# Antibody Fv variants against bacterial L-rhamnose mutarotase

Target, L-rhamnose mutarotase: MKRFGQVIKIKPEKLAYYRELHANPWKSVLDKIRECNIRNYSIFLLNDELLFAYFEYIGDNFEEDMQKMAADPETQRWWAETDPCQQPLELKEGEWWHTMEQIFYTK

Starting Fv, each chain numbered sequentially: VH: QITLKESGPTLVKPTQTLTLTCTVSGFSLKKNYINWIRQPPGKALEWLGVIFVRGFNSYNAAFMSRLTITKDNSKNQVVLTMNNMDPVDTATYYCARNDEANFDDYFEYWGQGTLVTVSS VL: DIQMTQSPSSLSASVGDRVTITCKASQDISTVLAWYQQKPGKAPKLLIYDASKRTTGVPDRFSGSGYGTDFTFTISSLQPEDIATYFCQQYLRFPLTFGQGTKLEIK

In silico complex, binder last:
Amino acid sequence: MKRFGQVIKIKPEKLAYYRELHANPWKSVLDKIRECNIRNYSIFLLNDELLFAYFEYIGDNFEEDMQKMAADPETQRWWAETDPCQQPLELKEGEWWHTMEQIFYTK
Amino acid sequence: QITLKESGPTLVKPTQTLTLTCTVSGFSLKKNYINWIRQPPGKALEWLGVIFVRGFNSYNAAFMSRLTITKDNSKNQVVLTMNNMDPVDTATYYCARNDEANFDDYFEYWGQGTLVTVSS
Amino acid sequence: DIQMTQSPSSLSASVGDRVTITCKASQDISTVLAWYQQKPGKAPKLLIYDASKRTTGVPDRFSGSGYGTDFTFTISSLQPEDIATYFCQQYLRFPLTFGQGTKLEIK
């Protein structure tokens, strides 16, 4: 099992729409997340500025499952709604959310 | 200097496939995304679609069945393909860049546009 | 889809006049609206983003205001070079949609 902590900025003027999307998530998107072996996916908001995500990966090949998710048409339509609400901290090739270093874990 | 330029045929026959290339300079397609927008003569602007930084698309539903937008980051090119052209598709076609600082979908930088006429 | 309705469709004014153009969104778009100027045979020129912020190099006589569904674009003192079509654009969510335009002429 792998644990991921991620961070991105939220655009203040689009925060209300972002909340609306996540109050009414598309079932097809939730099903794809679970199909791709992602569990306990949570998004937290700080100061109407920063979004923090936490999730656990329980699969055998993370890269393959992320490629499967990225190729899913329903996931792409969802990201077309959510990505414009967000602003990456540091834009790197192939990275939208910034993946943070895990510095502590206890069972 | 940031530039965008549309290139491709200016005349196509009905049912043919239109292919337009947007060639960009002065910025990276790894950090910016490109929208295609058209304007029929004397009419309002009409958004066609976008290719995002991460390489996926969003398309206007009216065109989705016949529209494809692809990119090649190494060639600085974004390609619009539109199948089954009809005379009502006669328009000036633009490519336009998102706002880089905020990744917002308003456009400070546009290509000059290319008029595509669809007639038999 | 979010529809953008502009009024008036055309406007004739004298040099020095205050000109006001309105744009109404069919849904709440917060401040997520841009204004463009387009001269014949040219690509649109961005004037205003985020409802009220001028892009670099745009003269102070151009201003925008509004929130939610009702937006106003103002030219405080019309100049001869301001002859153009003006239109709004929402960018809250896809599809991106534009107002039909207001053609501005000098008397």
């Amino acid at each position: 099992m792998k644990r991921f902590g991620q961070v991105i900025k939220i655009k203040p003027e689009k925060l209300a729409y972002y909340r609306e999307l996540h109050a009414n998530p598309w079932k097809s998107v939730l099903d794809k997340i679970r199909e791709c072996n992602i569990r306990n996916y949570s998004i937290f908001l700080l100061n109407d500025e920063l979004l923090f995500a936490y999730f656990e990966y329980i699969g055998d090949n993370f890269e393959e499952d992320m490629q499967k998710m990225a190729a899913d048409p329903e996931t792409q339509r969802w990201w077309a709604e959510t990505d414009p609400c967000q602003q990456p901290l540091e834009l790197k090739e192939g990275e939208w959310w910034h993946t943070m270093e895990q510095i502590f874990y206890t069972k | 200097q940031i530039t965008l330029k549309e290139s491709g045929p200016t005349l196509v026959k009905p049912t043919q496939t239109l292919t337009l290339t947007c060639t960009v300079s002065g910025f990276s397609l790894k950090k910016n995304y490109i929208n295609w927008i058209r304007q029929p003569p004397g009419k309002a602007l009409e958004w066609l679609g976008v290719i995002f930084v991460r390489g996926f698309n969003s398309y206007n539903a009216a065109f989705m069945s016949r529209l494809t937008i692809t990119k090649d980051n190494s060639k600085n090119q974004v390609v619009l393909t539109m199948n089954n052209m009809d005379p009502v598709d006669t328009a000036t076609y633009y490519c336009a860049r998102n706002d880089e600082a905020n990744f917002d979908d308003y456009f400070e930088y546009w290509g000059q546009g290319t008029l595509v006429t669809v007639s038999s | 889809d979010i529809q953008m309705t502009q009024s008036p469709s055309s406007l004739s004014a004298s040099v020095g006049d205050r000109v006001t153009i309105t744009c109404k969104a069919s849904q709440d778009i917060s401040t997520v609206l841009a204004w463009y100027q387009q001269k014949p045979g040219k690509a649109p020129k961005l004037l205003i983003y985020d409802a009220s912020k001028r892009t670099t190099g745009v003269p102070d006589r151009f201003s925008g205001s509004g929130y939610g569904t009702d937006f106003t674009f103002t030219i405080s003192s019309l100049q001869p070079e301001d002859i153009a079509t003006y239109f709004c654009q929402q960018y809250l969510r896809f599809p991106l949609t534009f107002g039909q335009g207001t053609k501005l002429e000098i008397k």

All structures and binding effects are predictions from scoring modelled interfaces, not measurements.

1. Heavy-chain Lys31Asn/Phe52Gln/Ser58Met is combined with light-chain Leu92Glu. The lysine lies against target Leu91, the phenylalanine and (marginally) the serine against target Ala80, and the leucine against target Lys14 and Tyr17. The variant ranks far worse than the parent sequence, here the starting Fv. No reliable complex emerges, possibly because two hydrophobic contact residues turn polar.

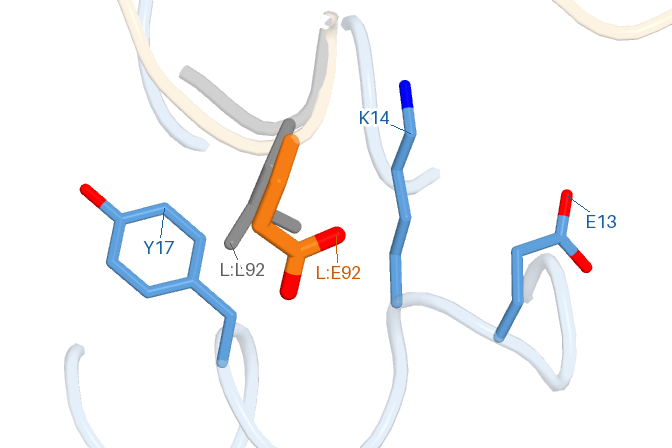
Light-chain Leu92Glu overlaid on the parent pose, with the old side chain gray, the new one orange and target Glu13, Lys14 and Tyr17 blue. Dashes in these pictures mark polar contacts in a single prediction; only those that persist from model to model count as bonds in the text.

2. Heavy-chain Lys31Met/Arg54Leu/Asn102Asp comes with light-chain Ser30Lys. The arginine rests on target Trp79 and Trp96 and forms a salt bridge with target Asp83; the asparagine has a backbone hydrogen bond to target Lys11. By the score this is far inferior, and its placement is uncertain. Leucine cannot keep the salt bridge, one plausible cost among four substitutions.

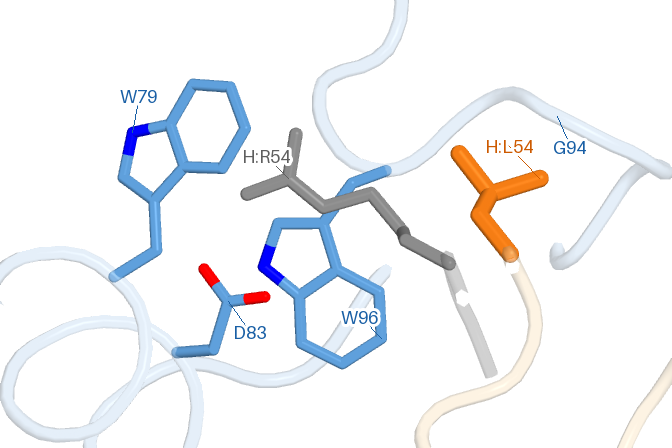
Heavy-chain Arg54Leu overlaid on the parent pose, near target Trp79, Asp83 and Trp96.

3. Heavy-chain Phe52Pro/Phe56Met replaces two rings that meet target Ala80, the second also covering target Gln76 and Trp79. It ranks far worse, with no dependable binding mode. The target helix may favor broad aromatic faces, and proline may distort CDR-H2.

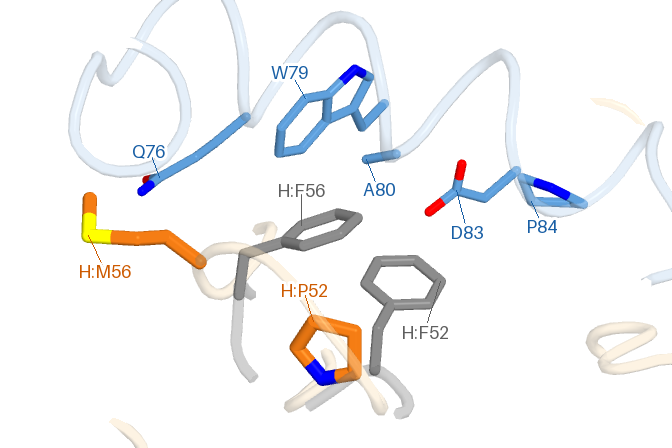
Heavy-chain Phe52Pro/Phe56Met beside target Gln76, Trp79 and Ala80.

4. Heavy-chain Asn57Ala/Asn102Asp changes one asparagine with no regular partner and another bonded to target Lys11. The ranking is essentially level, and the parent sequence stays. The aspartate only grazes target Lys11 and Gln87. Contacts with target Leu91 and a salt bridge to target Lys14 disappear, perhaps offset by heavy-chain Phe52 reaching target Pro84.

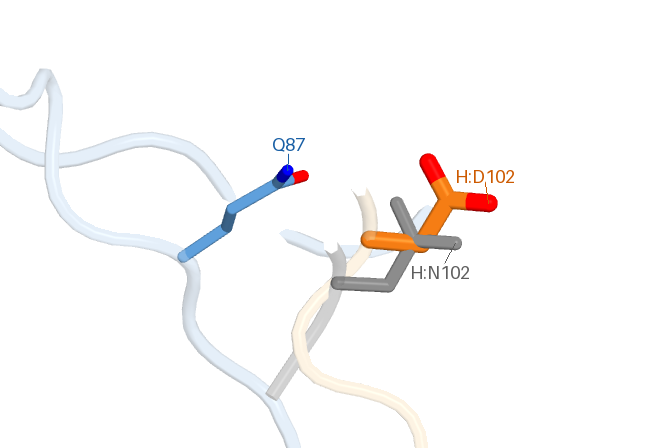
Heavy-chain Asn102Asp beside target Gln87.

5. Heavy-chain Arg54Met and light-chain Ser30Lys replace the partner of target Asp83 and a serine that brushes target Glu13. The pair is far inferior by the score and cannot be placed reliably. Methionine is long but uncharged, which again suggests a need for the salt bridge, although variant 2 shares the light-chain substitution.

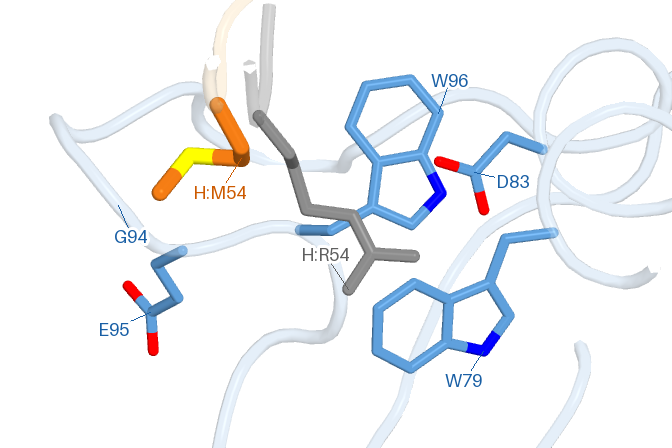
Heavy-chain Arg54Met overlaid on the parent pose, near target Trp79, Asp83 and Trp96.

6. Heavy-chain Phe103Tyr is paired with light-chain Tyr91His. The old residues make backbone hydrogen bonds to target Lys11 and Lys14 respectively, and the phenylalanine nestles among target Pro88, Leu91 and Trp96. This variant ranks worse. Its modelled complex is too uncertain to show which substitution is responsible.

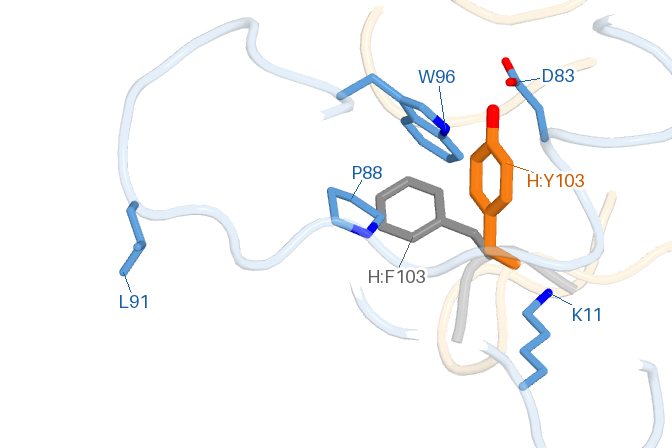
Heavy-chain Phe103Tyr among target Lys11, Pro88, Leu91 and Trp96.

7. Heavy-chain Arg54Ile/Phe56Ser alters both CDR-H2 residues lying on target Trp79. The result ranks far worse and has no settled position on the target. Losing a charge and a ring together probably leaves this patch poorly matched.

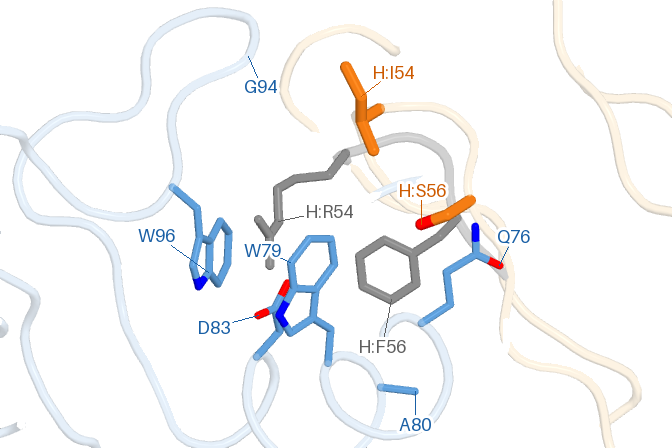
Heavy-chain Arg54Ile/Phe56Ser overlaid on the parent pose, near target Gln76, Trp79, Asp83 and Trp96.

8. Heavy-chain Phe56Pro/Phe103Gly removes the rings facing target Trp79 and Pro88 respectively. It is far inferior by the score. No trustworthy complex is predicted, plausibly because much nonpolar surface goes and both loops change their backbone preferences.

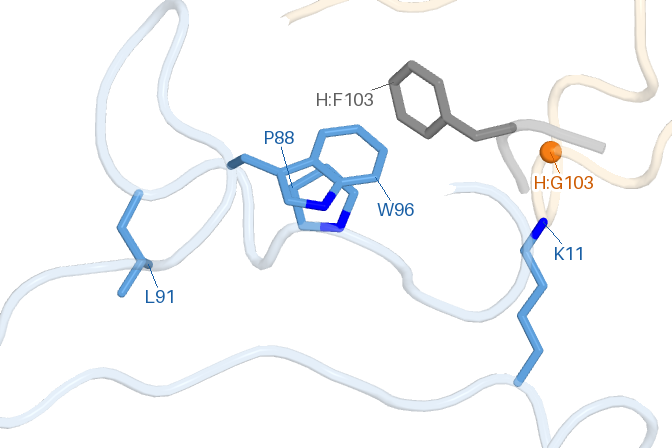
Heavy-chain Phe103Gly with target Lys11, Pro88, Leu91 and Trp96.

9. Heavy-chain Asp104Glu accompanies light-chain Val32His. The aspartate forms salt bridges with target Lys11 and Lys14, while the valine touches target Glu13 and Lys14. The variant ranks far worse, leaving its contacts unresolved. Charge is largely preserved, so the acid's extra length or histidine's polar ring may fit poorly.

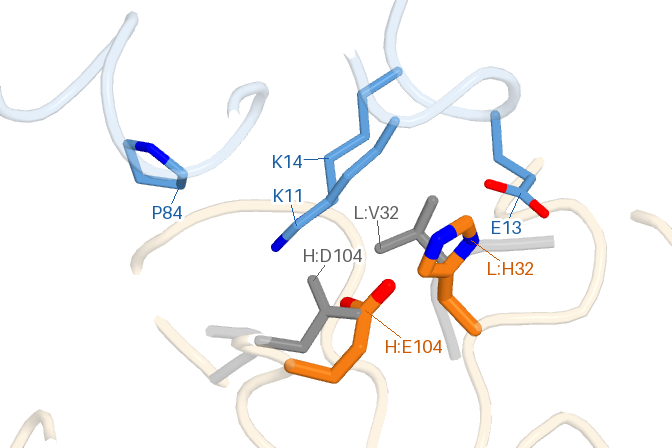
Heavy-chain Asp104Glu and light-chain Val32His near target Lys11, Glu13 and Lys14.

10. Heavy-chain Ala101Gly/Phe103Tyr joins light-chain Val32Leu/Leu92Val. The alanine has a backbone hydrogen bond to target Gln87, the phenylalanine sits by target Pro88, and both light-chain residues touch target Lys14. This combination ranks better and becomes the parent sequence. Glycine and tyrosine keep their backbone bonds, and the ring still covers target Pro88 and Trp96, though no longer target Leu91. Light-chain Leu32 meets target Glu13, and light-chain Val92 trades packing for a backbone bond to target Lys14. Heavy-chain Phe52 and Phe56 gain target Pro84 and Asp83 respectively. These gains may outweigh losses at target Lys11 and Glu93, but no single substitution can be credited.

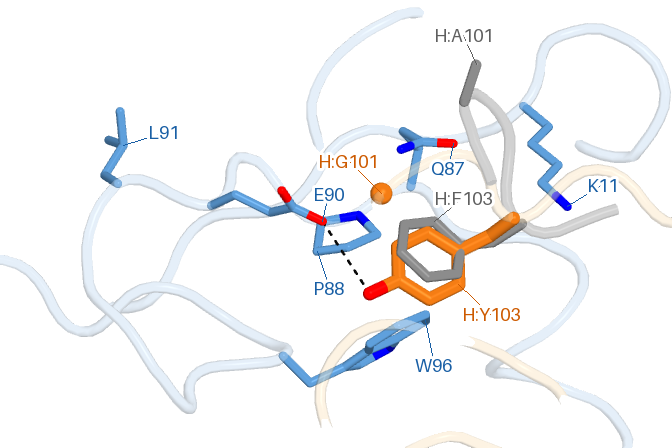
Heavy-chain Ala101Gly/Phe103Tyr with target Lys11, Gln87, Pro88 and Trp96.

11. In heavy-chain Lys30Thr/Tyr33Glu/Asn57Ser/Glu108Ala, only the tyrosine has a substantial contact beforehand, with target Trp96. The variant is inferior to the new parent sequence by the score. The introduced glutamate scarcely reaches that tryptophan, suggesting that an acid is a poor replacement for aromatic packing.

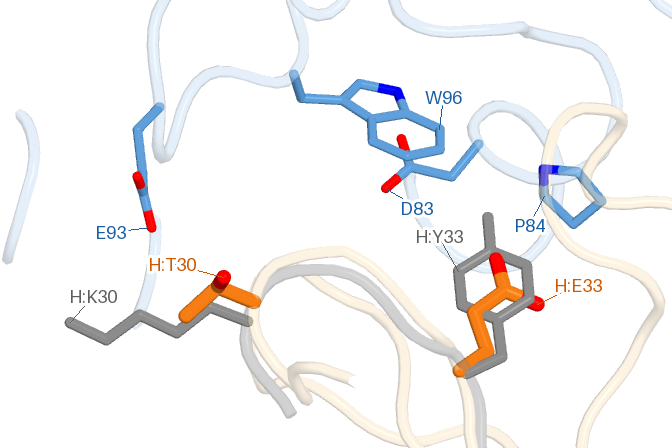
Heavy-chain Lys30Thr/Tyr33Glu near target Asp83, Glu93 and Trp96.

12. Light-chain Ser30Tyr/Phe94Val changes the serine skimming target Glu13 and a ring resting on target Pro84. It ranks better and is carried forward. The Fv shifts, and the tyrosine lies against target Ala16 and Tyr17 while hydrogen bonding to target Glu20; the valine makes only glancing contacts. Heavy-chain Lys30 and Lys31 gain salt bridges to target Glu93 and Glu90, while light-chain Val92 loses its backbone bond. A ring with a polar tip plausibly suits this helix, though the two substitutions are not tested separately.

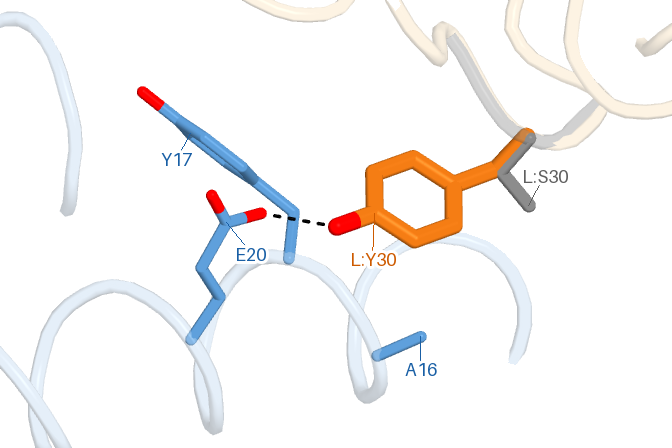
Light-chain Ser30Tyr beside target Ala16, Tyr17 and Glu20, with the old binder overlaid on the new pose.

13. Heavy-chain Lys30Arg/Tyr103Trp enlarges the partner of target Glu93 and the ring on target Gln87, Pro88 and Trp96. By the score, the variant is far inferior. Arginine loses the salt bridge, and tryptophan keeps the backbone bond but no longer lies against target Trp96. Either loss could matter.

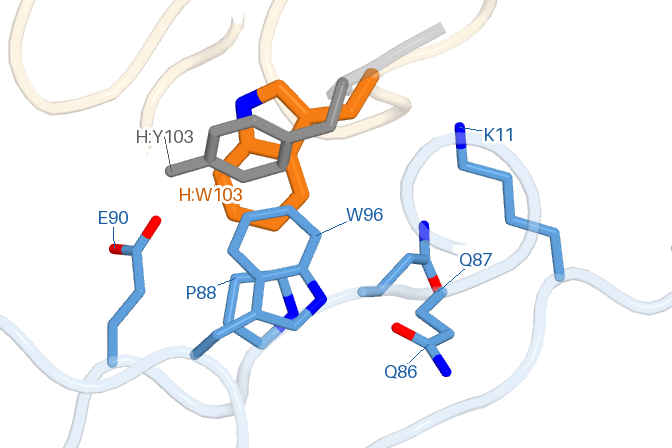
Heavy-chain Tyr103Trp with target Lys11, Gln87, Pro88 and Trp96.

14. Heavy-chain Tyr103Trp now comes with light-chain Leu32Ala, which shortens a side chain touching target Glu13 and Lys14. This ranks far worse and yields no reliable complex. Two poor results with tryptophan suggest that it is too bulky here, although neither isolates it.

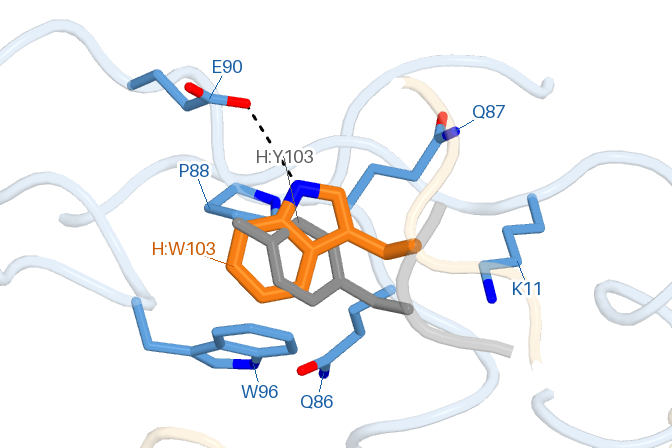
Heavy-chain Tyr103Trp amid target Lys11, Gln86, Pro88 and Trp96.

15. Heavy-chain Arg54Lys/Asn102Lys changes the residues bonded to target Asp83 and Lys11. The variant ranks worse. Both bonds survive, but heavy-chain Lys54 misses target Trp79, and heavy-chain Phe56 loses target Asp83. Arginine's flat guanidinium group probably supplies packing that charge alone cannot.

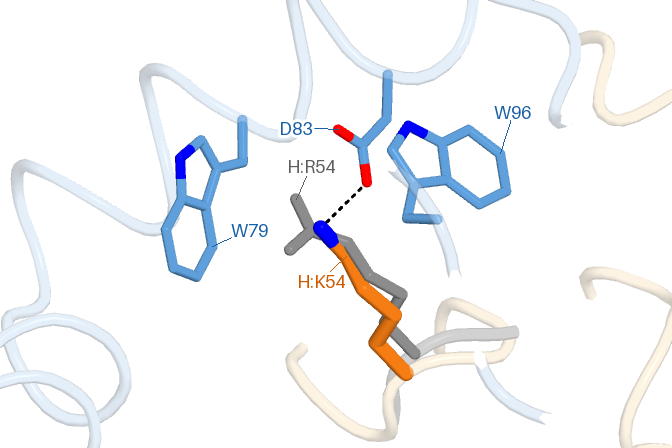
Heavy-chain Arg54Lys beside target Trp79, Asp83 and Trp96.

16. Heavy-chain Ser58Ala/Asp105Leu replaces a serine at the edge of target Ala80 and an aspartate against target Pro84. The variant is far superior by the score, and both substitutions are kept. The new residues have the same partners, and heavy-chain Tyr103 loses target Gln87, so contacts alone do not explain the gain. Leucine may suit the nonpolar proline ring better than a carboxylate, which is costly to strip of water, but the alanine could also contribute.

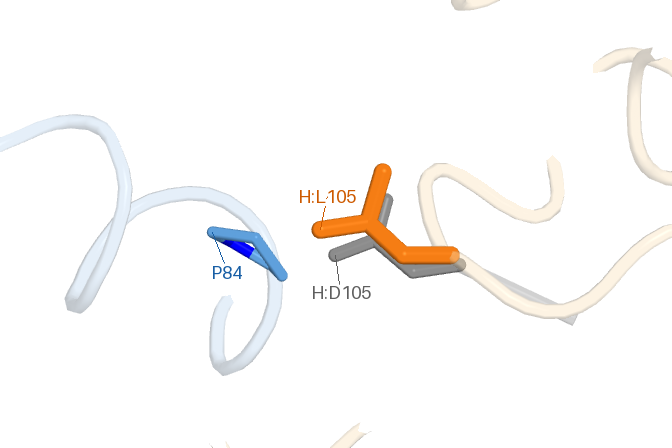
Heavy-chain Asp105Leu beside target Pro84.

Variant 16 is the best overall and ranks far better than the starting Fv. It carries heavy-chain Ser58Ala/Ala101Gly/Phe103Tyr/Asp105Leu and light-chain Ser30Tyr/Val32Leu/Leu92Val/Phe94Val, and its interface is predicted with confidence.

Final sequence: VH: QITLKESGPTLVKPTQTLTLTCTVSGFSLKKNYINWIRQPPGKALEWLGVIFVRGFNAYNAAFMSRLTITKDNSKNQVVLTMNNMDPVDTATYYCARNDEGNYDLYFEYWGQGTLVTVSS VL: DIQMTQSPSSLSASVGDRVTITCKASQDIYTLLAWYQQKPGKAPKLLIYDASKRTTGVPDRFSGSGYGTDFTFTISSLQPEDIATYFCQQYVRVPLTFGQGTKLEIK

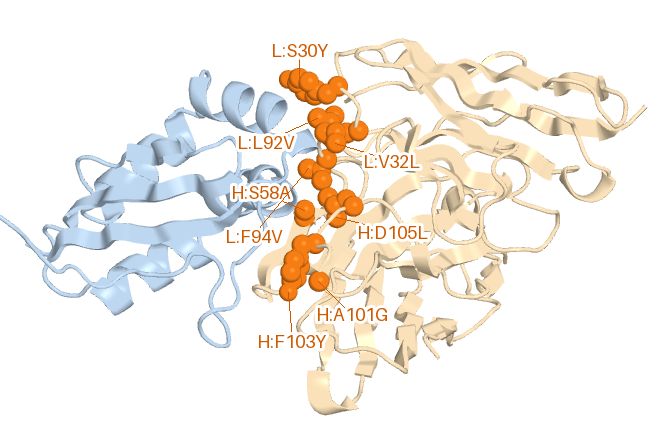
The final complex, with the target pale blue, the binder pale orange and substituted side chains as orange spheres.

On the heavy chain, the predictions favor aromatic rings at 52 and 56 over the target helix from Gln76 to Pro84, and arginine at 54 to pair with target Asp83 while touching target Trp79 and Trp96. In CDR-H3 they favor backbone bonds from 101–103 to target Gln87 and Lys11, tyrosine or phenylalanine at 103, aspartate at 104 between target Lys11 and Lys14, and probably a nonpolar side chain at 105. On the light chain they favor tyrosine at 30 and aliphatic residues at 32 and 92, along the target helix from Glu13 to Glu20.

The predictions argue against replacing heavy-chain Arg54, removing the CDR-H2 rings, or putting glycine or tryptophan at heavy-chain 103. Since every variant combines substitutions, these preferences for individual positions remain inferences.